Student: What is the target, and where does the binder sit on it?

Tutor: It is a bacterial reverse transcriptase-like protein, possibly just one domain. The binder, a nanobody, covers a face of strands and a neighbouring helix, with aromatic, aliphatic and charged side chains.

Student: Here is the target sequence: MRVYIWSDGAAMPNGGPAGAGYVVVGMGGVHLLSSEPLGDRTNNVAEYMAVRNALRAAADAGATSAYVRMDSAVVVGHLTGASRARAEHLIQLKEEVEAQKARYPGGVRFTRISRAQNGVADELAKNGARASKALSADRRR

And the starting nanobody: DVQLVESGGGLVQPGGSLRLSCAASESSSIIFDMAWYRQGPGEQRELVAVILSDGTTNYADSVKGRFTISRDNAKNMVYLLMSNLRPEDTAVYYCNRLKYGPWGQGTQVTVSS

Predicted complex (target, then binder):
């Protein structure tokens, strides 16, 4: 089953409360939306965590091929080989994404899209970041 | 603020053809990934055809070779050309951005002898 995935990560601010958002739509009737609090993360870490989690969820639901749409030039560049991840923690996250890709015998394609084209995933990610902020406030009590 | 309106459905005999249209209520310069979904009686809504912003198209196995999705960006229109229609293609057809909901009223396609 082929799926179409939009993912986005948001940190508000960078290094502060972060969230992951993704949408999975599949030809076999698969439809998943997720908004996830990530705690404090950089924007690039949140983007990586979002696509990793989306690929995991889609593979768990029976996906075998994926078209992934993201608005991060940095992460798409790493995942397509147009550029190289250099920070240790981003290299580790890239390896985690590669492990999820290995679950797709039909392959995974990453394409950069504009933020305007990624509006649903962006809003889900921002909602996750707001939830991260709320969870941090509760823990201080 | 953007509504999508489906049209072009109807009653058709097996083997027949229909062209469905999807019109945006407002103009946008943003080219979105778009899709056609359908829901048959007592069935879950399913994705049948996809057109990505870069022009890539994909189809459900059940409609490959019979259905063609296309787009006219100047008119903000998406089309589904359905050929060699079968009774199992009977459904309400919906267009949307390649996401799930919200839904318009759709357009009914009935394939019956």
């Amino acid at each position: 089953m082929r799926v179409y995935i939009w993912s986005d990560g948001a940190a508000m601010p960078n290094g502060g409360p972060a969230g992951a958002g993704y949408v999975v739509v599949g030809m076999g009737g698969v439809h998943l939306l997720s908004s996830e609090p990530l705690g404090d993360r950089t924007n690039n870490v949140a983007e990586y965590m979002a696509v990793r989690n989306a690929l995991r969820a889609a593979a768990d639901a029976g996906a075998t091929s994926a078209y992934v749409r993201m608005d991060s030039a940095v992460v798409v560049g790493h995942l397509t080989g147009a550029s190289r991840a250099r920070a240790e923690h981003l290299i580790q996250l890239k390896e985690e994404v590669e492990a999820q890709k290995a679950r797709y015998p039909g392959g995974v394609r990453f394409t950069r899209i504009s933020r305007a084209q990624n509006g649903v995933a962006d809003e889900l990610a921002k909602n996750g970041a707001r939830a991260s902020k709320a969870l941090s406030a509760d823990r201080r009590r | 603020d953007v509504q999508l309106v489906e049209s072009g459905g109807g009653l058709v005999q097996p083997g027949g053809s229909l062209r469905l249209s999807c019109a945006a209520s407002e103009s946008s310069s943003i080219i979105f990934d778009m899709a056609w979904y359908r829901q048959g009686p007592g069935e879950q809504r399913e994705l049948v055809a996809v057109i990505l912003s870069d022009g890539t198209t994909n189809y459900a196995d059940s409609v490959k070779g019979r259905f063609t999705i296309s787009r006219d960006n100047a008119k903000n229109m998406v089309y589904l050309l359905m050929s060699n229609l079968r009774p199992e293609d009977t459904a309400v057809y919906y267009c949307n951005r390649l996401k799930y909901g919200p839904w318009g009223q759709g357009t009914q396609v009935t394939v019956s002898s």

Tutor: Numbering is sequential along each chain, not by an antibody scheme. The structures and every shift in binding are computed predictions, unconfirmed by measurement. Each mutant is compared with the parent sequence, the best design so far.

Student: What comes of changing the binder's serine 28 to asparagine in CDR1 and lysine 99 to glycine in CDR3?

Tutor: Predicted binding is essentially unchanged, so the parent sequence stays. Neither residue at 28 steadily touches the target. Lys99 rests against the target's Val120, whereas glycine only grazes its Val23, Val25 and His31. The binder's Tyr100 also stops packing on His31. These contacts seem dispensable here.

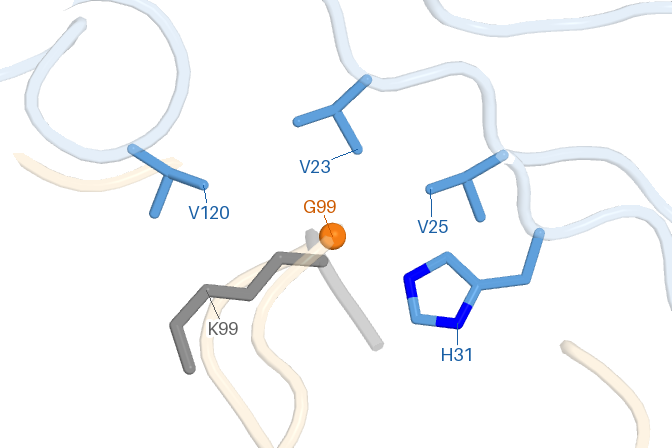
Lysine 99 to glycine near the target's Val23, Val25, His31 and Val120, with the old side chain gray, the new orange and target residues blue. Here and below, any dashes link polar atoms that lie close in one sampled model; the description keeps to bonds found in a majority of the models.

Student: And phenylalanine 32 to tryptophan in CDR1, with asparagine 58 to aspartate in CDR2?

Tutor: Predicted binding is much stronger, and this mutant becomes the parent sequence. Phenylalanine lies against the target's Gln117, and the larger tryptophan also reaches Ala116. Aspartate keeps asparagine's hydrogen bond to the target's Tyr4, adds a salt bridge to Arg2 and meets Met27, which the binder's Val50 releases. Either edit could be contributing.

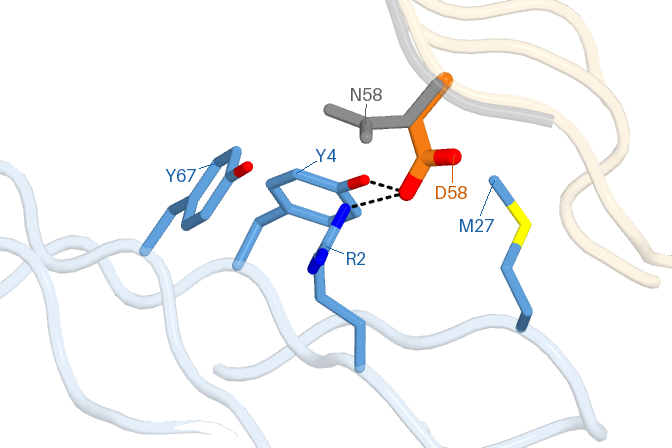
Asparagine 58 to aspartate beside the target's Arg2, Tyr4 and Met27.

Student: What about aspartate 33 to methionine in CDR1 and leucine 52 to proline in CDR2?

Tutor: The pair is predicted to impair binding severely. Asp33 hydrogen-bonds to the target's Trp6 and forms a salt bridge with Arg69, while Leu52 packs against the target's Tyr4 and Arg69. The mutant has no reliable placement, but methionine lacks the charge and proline might distort the loop.

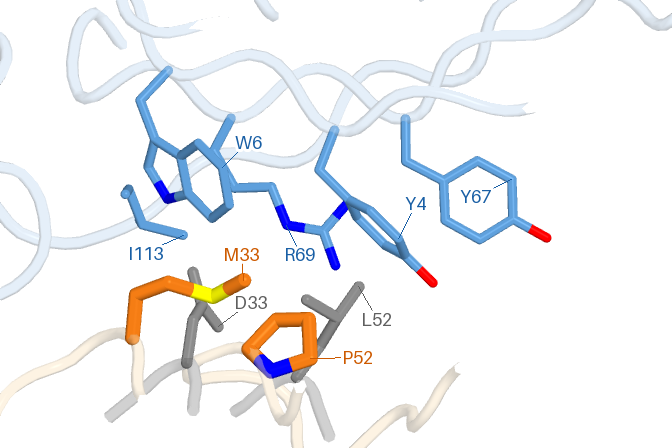
Aspartate 33 to methionine and leucine 52 to proline near the target's Tyr4, Trp6 and Arg69.

Student: How does tryptophan 32 to leucine fare?

Tutor: Predicted binding is weaker. Leucine merely brushes the target's Gln117 and leaves Ala116. The binder's Asp33 also loses its hydrogen bond to the target's Trp6, and new contacts from the binder's Lys99 do not compensate. A broad ring probably covers this helix better.

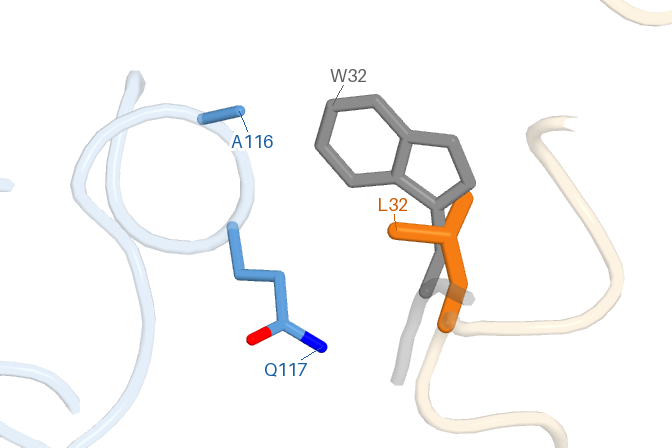
Tryptophan 32 to leucine beside the target's Ala116 and Gln117.

Student: Suppose we change aspartate 33 to asparagine.

Tutor: Predicted binding is far weaker, with no dependable pose. Asparagine has nearly the same shape and can hydrogen-bond, but cannot form a salt bridge with the target's Arg69. That suggests the charge matters.

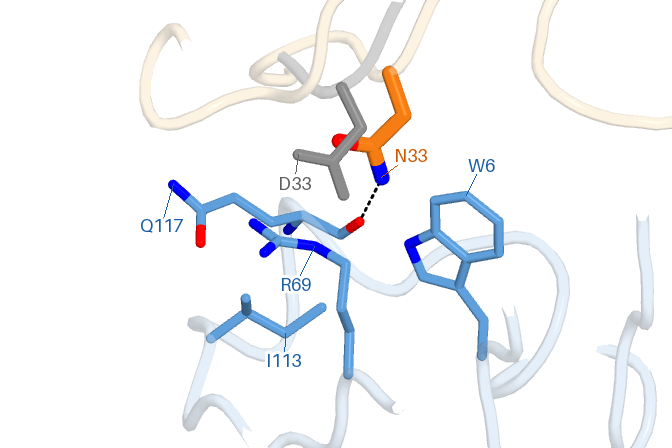
Aspartate 33 to asparagine near the target's Trp6 and Arg69.

Student: And aspartate 58 to serine?

Tutor: This edit is predicted to impair binding greatly. Serine still hydrogen-bonds to the target's Tyr4, but gives up the Arg2 salt bridge and the Met27 contact. The hydrogen bond alone appears insufficient.

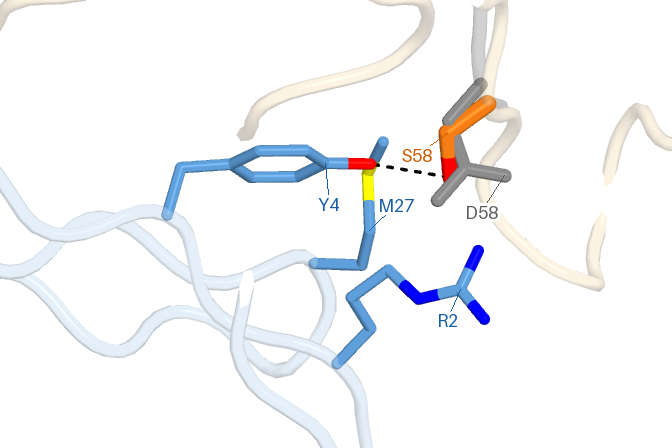
Aspartate 58 to serine beside the target's Arg2, Tyr4 and Met27.

Student: What happens with aspartate 33 to isoleucine?

Tutor: Predicted binding is much weaker, and the binder cannot be placed with confidence. Isoleucine offers no polar partner to the target's Trp6 or Arg69. Like methionine and asparagine it is uncharged, which fits a need for an acid here.

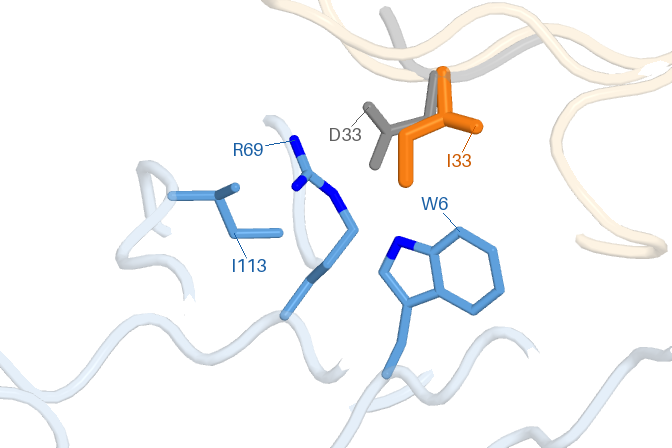
Aspartate 33 to isoleucine, laid onto the parent sequence's pose, near the target's Trp6 and Arg69.

Student: What about aspartate 54 to glutamate in CDR2?

Tutor: It is predicted to improve binding and is carried forward as the parent sequence. Aspartate hardly reaches the target's Arg69 and Arg109, while glutamate, one carbon longer, forms salt bridges with both. The charge is the same, so reach is the likely reason. The binder's Ile30 also settles against the target's Ala116.

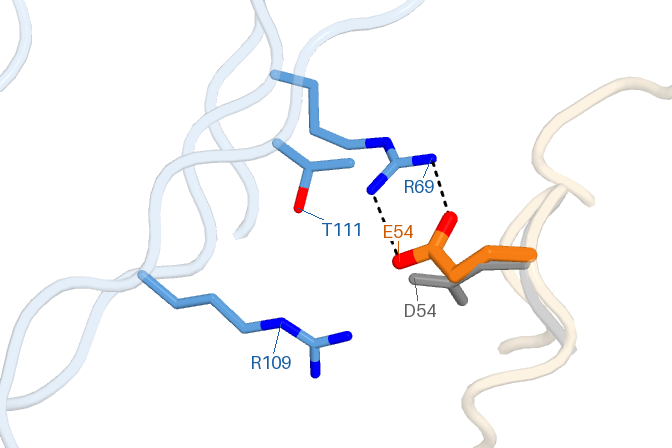
Aspartate 54 to glutamate beside the target's Arg69 and Arg109.

Student: And serine 28 to asparagine with serine 29 to leucine, both in CDR1?

Tutor: Predicted binding is far weaker. Neither position has a steady target contact before or after. The binder's Ile30 leaves the target's Ala116, perhaps through a change in loop shape, but the contacts do not explain so large a loss.

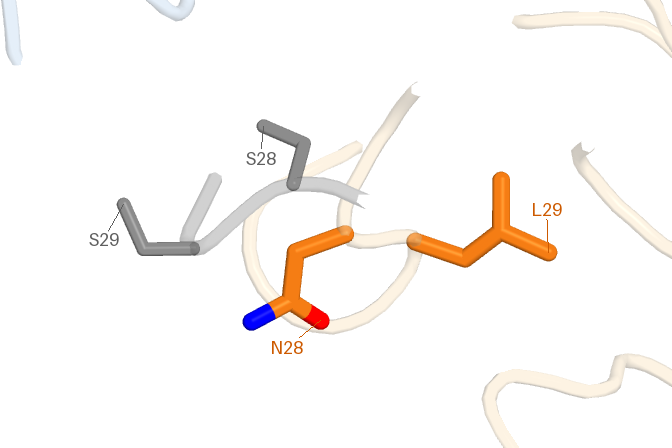
Serine 28 to asparagine and serine 29 to leucine, with no target residue close enough to draw.

Student: How about serine 29 to leucine with threonine 56 to isoleucine in CDR2?

Tutor: Together they are predicted to impair binding. Position 29 stays clear of the target. Thr56 hydrogen-bonds to the target's Arg109, whereas isoleucine, lacking the hydroxyl, leans on Tyr67 instead. The binder's Ile30 again leaves the target's Ala116. This mutant cannot separate the edits.

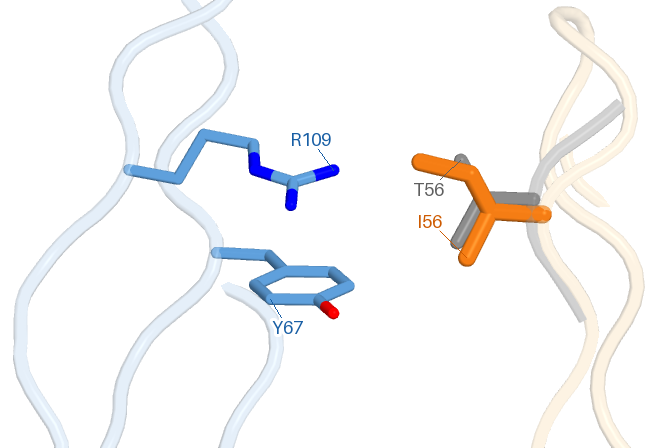
Threonine 56 to isoleucine beside the target's Tyr67 and Arg109.

Student: Take isoleucine 30 to glycine in CDR1 and threonine 57 to isoleucine in CDR2.

Tutor: Predicted binding is weaker. Ile30 packs against the target's Ala116 and Gln117, which glycine has no side chain to do. Position 57 makes no lasting contact either way, though an indirect effect is possible.

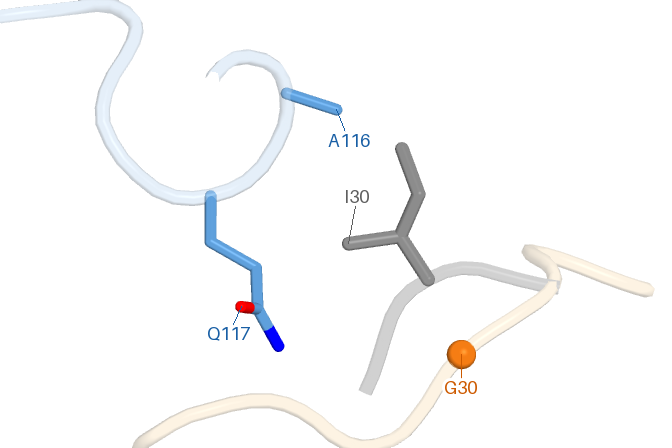
Isoleucine 30 to glycine near the target's Ala116 and Gln117.

Student: What of glutamate 54 to aspartate with threonine 56 to glutamate?

Tutor: This mutant is predicted to impair binding heavily. Glu56 replaces threonine's hydrogen bond to the target's Arg109 with a salt bridge, and hydrogen-bonds to Tyr67. But the shortened Asp54 loses its bridges to the target's Arg69 and Arg109, and the binder's Trp32 slips off the target's Gln117. Where an acid sits seems to matter more than net charge.

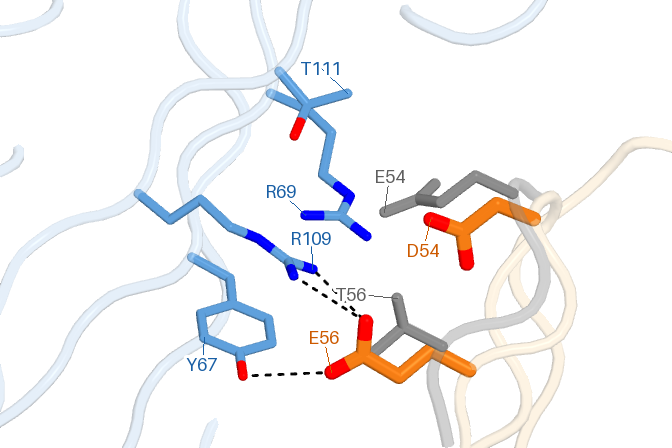
Glutamate 54 to aspartate and threonine 56 to glutamate near the target's Tyr67, Arg69 and Arg109.

Student: And tryptophan 32 to isoleucine with serine 53 to glycine in CDR2?

Tutor: Predicted binding is much weaker. Isoleucine loses tryptophan's hold on the target's Gln117, and glycine loses serine's hydrogen bond to Arg69. The first loss echoes leucine at 32, but either edit may share the cost.

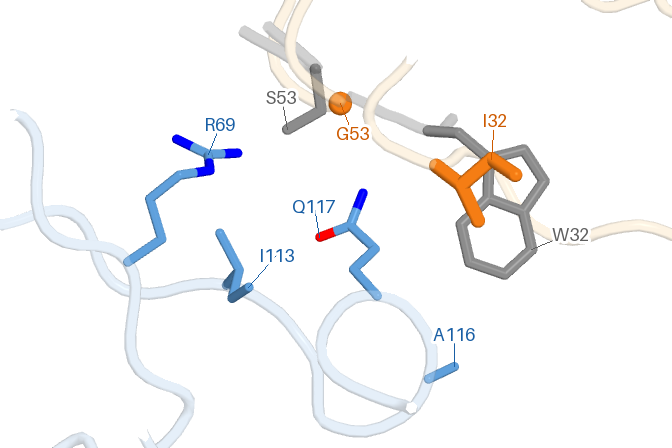
Tryptophan 32 to isoleucine and serine 53 to glycine near the target's Arg69, Ala116 and Gln117.

Student: What does threonine 56 to isoleucine do alone?

Tutor: It is predicted to impair binding, as it is when paired with serine 29 to leucine. The hydrogen bond to the target's Arg109 again gives way to packing on Tyr67, apparently a poor trade. The binder's Ile30 and Leu98 also lose the target's Ala116 and Tyr4, respectively.

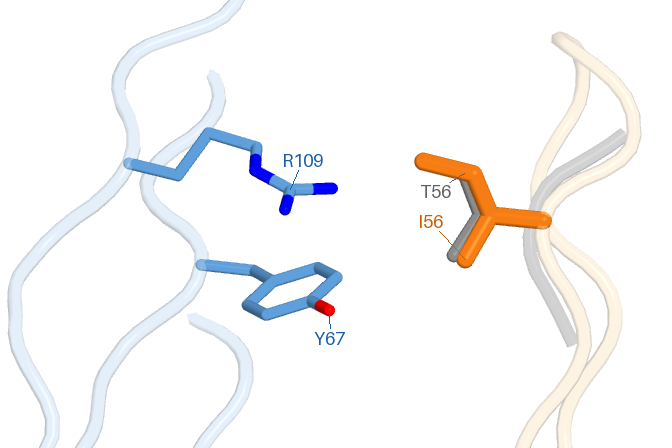
Threonine 56 to isoleucine alone, beside the target's Tyr67 and Arg109.

Student: And isoleucine 30 to glycine alone?

Tutor: Predicted binding is weaker, even with the binder's Thr57 intact. Packing against the target's Ala116 and Gln117 disappears, so the side chain probably helps hold CDR1 on the helix. Glycine may also loosen the loop.

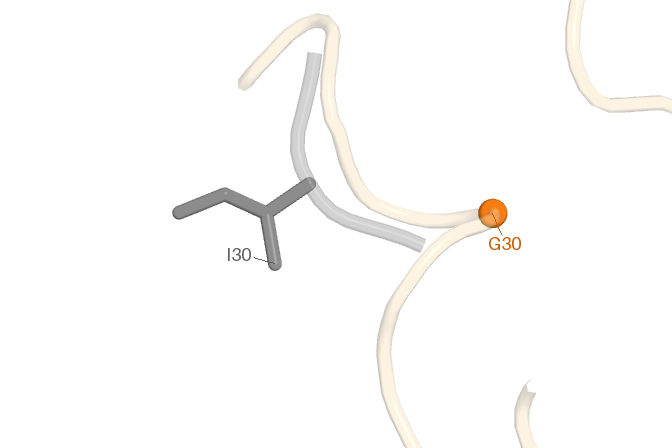
Isoleucine 30 to glycine, with the old binder laid onto the new pose and no target residue close enough to draw.

Student: What about tyrosine 59 to serine in CDR2 and leucine 98 to isoleucine in CDR3?

Tutor: The combination is predicted to impair binding sharply. Position 59 only skims the target's Met27 either way. Leu98 packs on the target's Tyr4 and Trp6, while isoleucine keeps Trp6 but swaps Tyr4 for Val25. The binder's Ile31 loses its backbone hydrogen bond to the target's Gln117, and the binder's Lys64 approaches the target's like-charged Arg2. The fit seems to shift broadly, and neither edit is isolated.

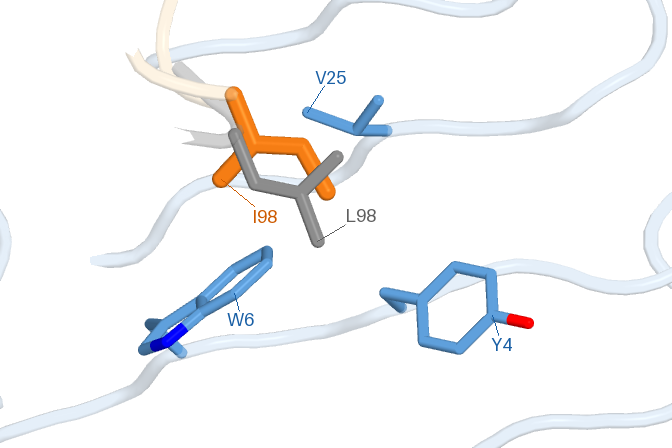
Leucine 98 to isoleucine beside the target's Tyr4, Trp6 and Val25.

Student: Which design is best overall?

Tutor: The one carrying phenylalanine 32 to tryptophan, aspartate 54 to glutamate and asparagine 58 to aspartate. Its predicted binding is far stronger than the starting nanobody's, with moderate confidence in the modelled interface. Its sequence is: DVQLVESGGGLVQPGGSLRLSCAASESSSIIWDMAWYRQGPGEQRELVAVILSEGTTDYADSVKGRFTISRDNAKNMVYLLMSNLRPEDTAVYYCNRLKYGPWGQGTQVTVSS

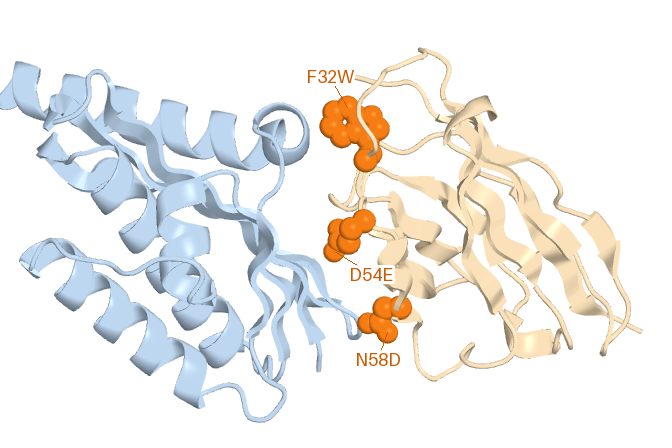
The final complex, with the target pale blue, the binder pale orange and side chains that differ from the start as orange spheres.

Student: So what does this target want from a binder?

Tutor: The predictions favor well-placed acids facing its arginines: the binder's Asp33 at Arg69, the longer Glu54 at Arg69 and Arg109, and Asp58 at Arg2. They favor bulk against the helix around the target's Ala116 and Gln117, supplied by the binder's Ile30 and Trp32, and the hydroxyl of the binder's Thr56 at the target's Arg109. The binder's Leu52, Ser53 and Leu98 also look worth keeping against the target's Tyr4, Trp6 and Arg69, though they are only edited in pairs.

The predictions disfavor removing the binder's charge at 33 or 58, shortening 54, shrinking 30 or 32, and making 56 hydrophobic. Even CDR1 positions that do not touch the target call for caution.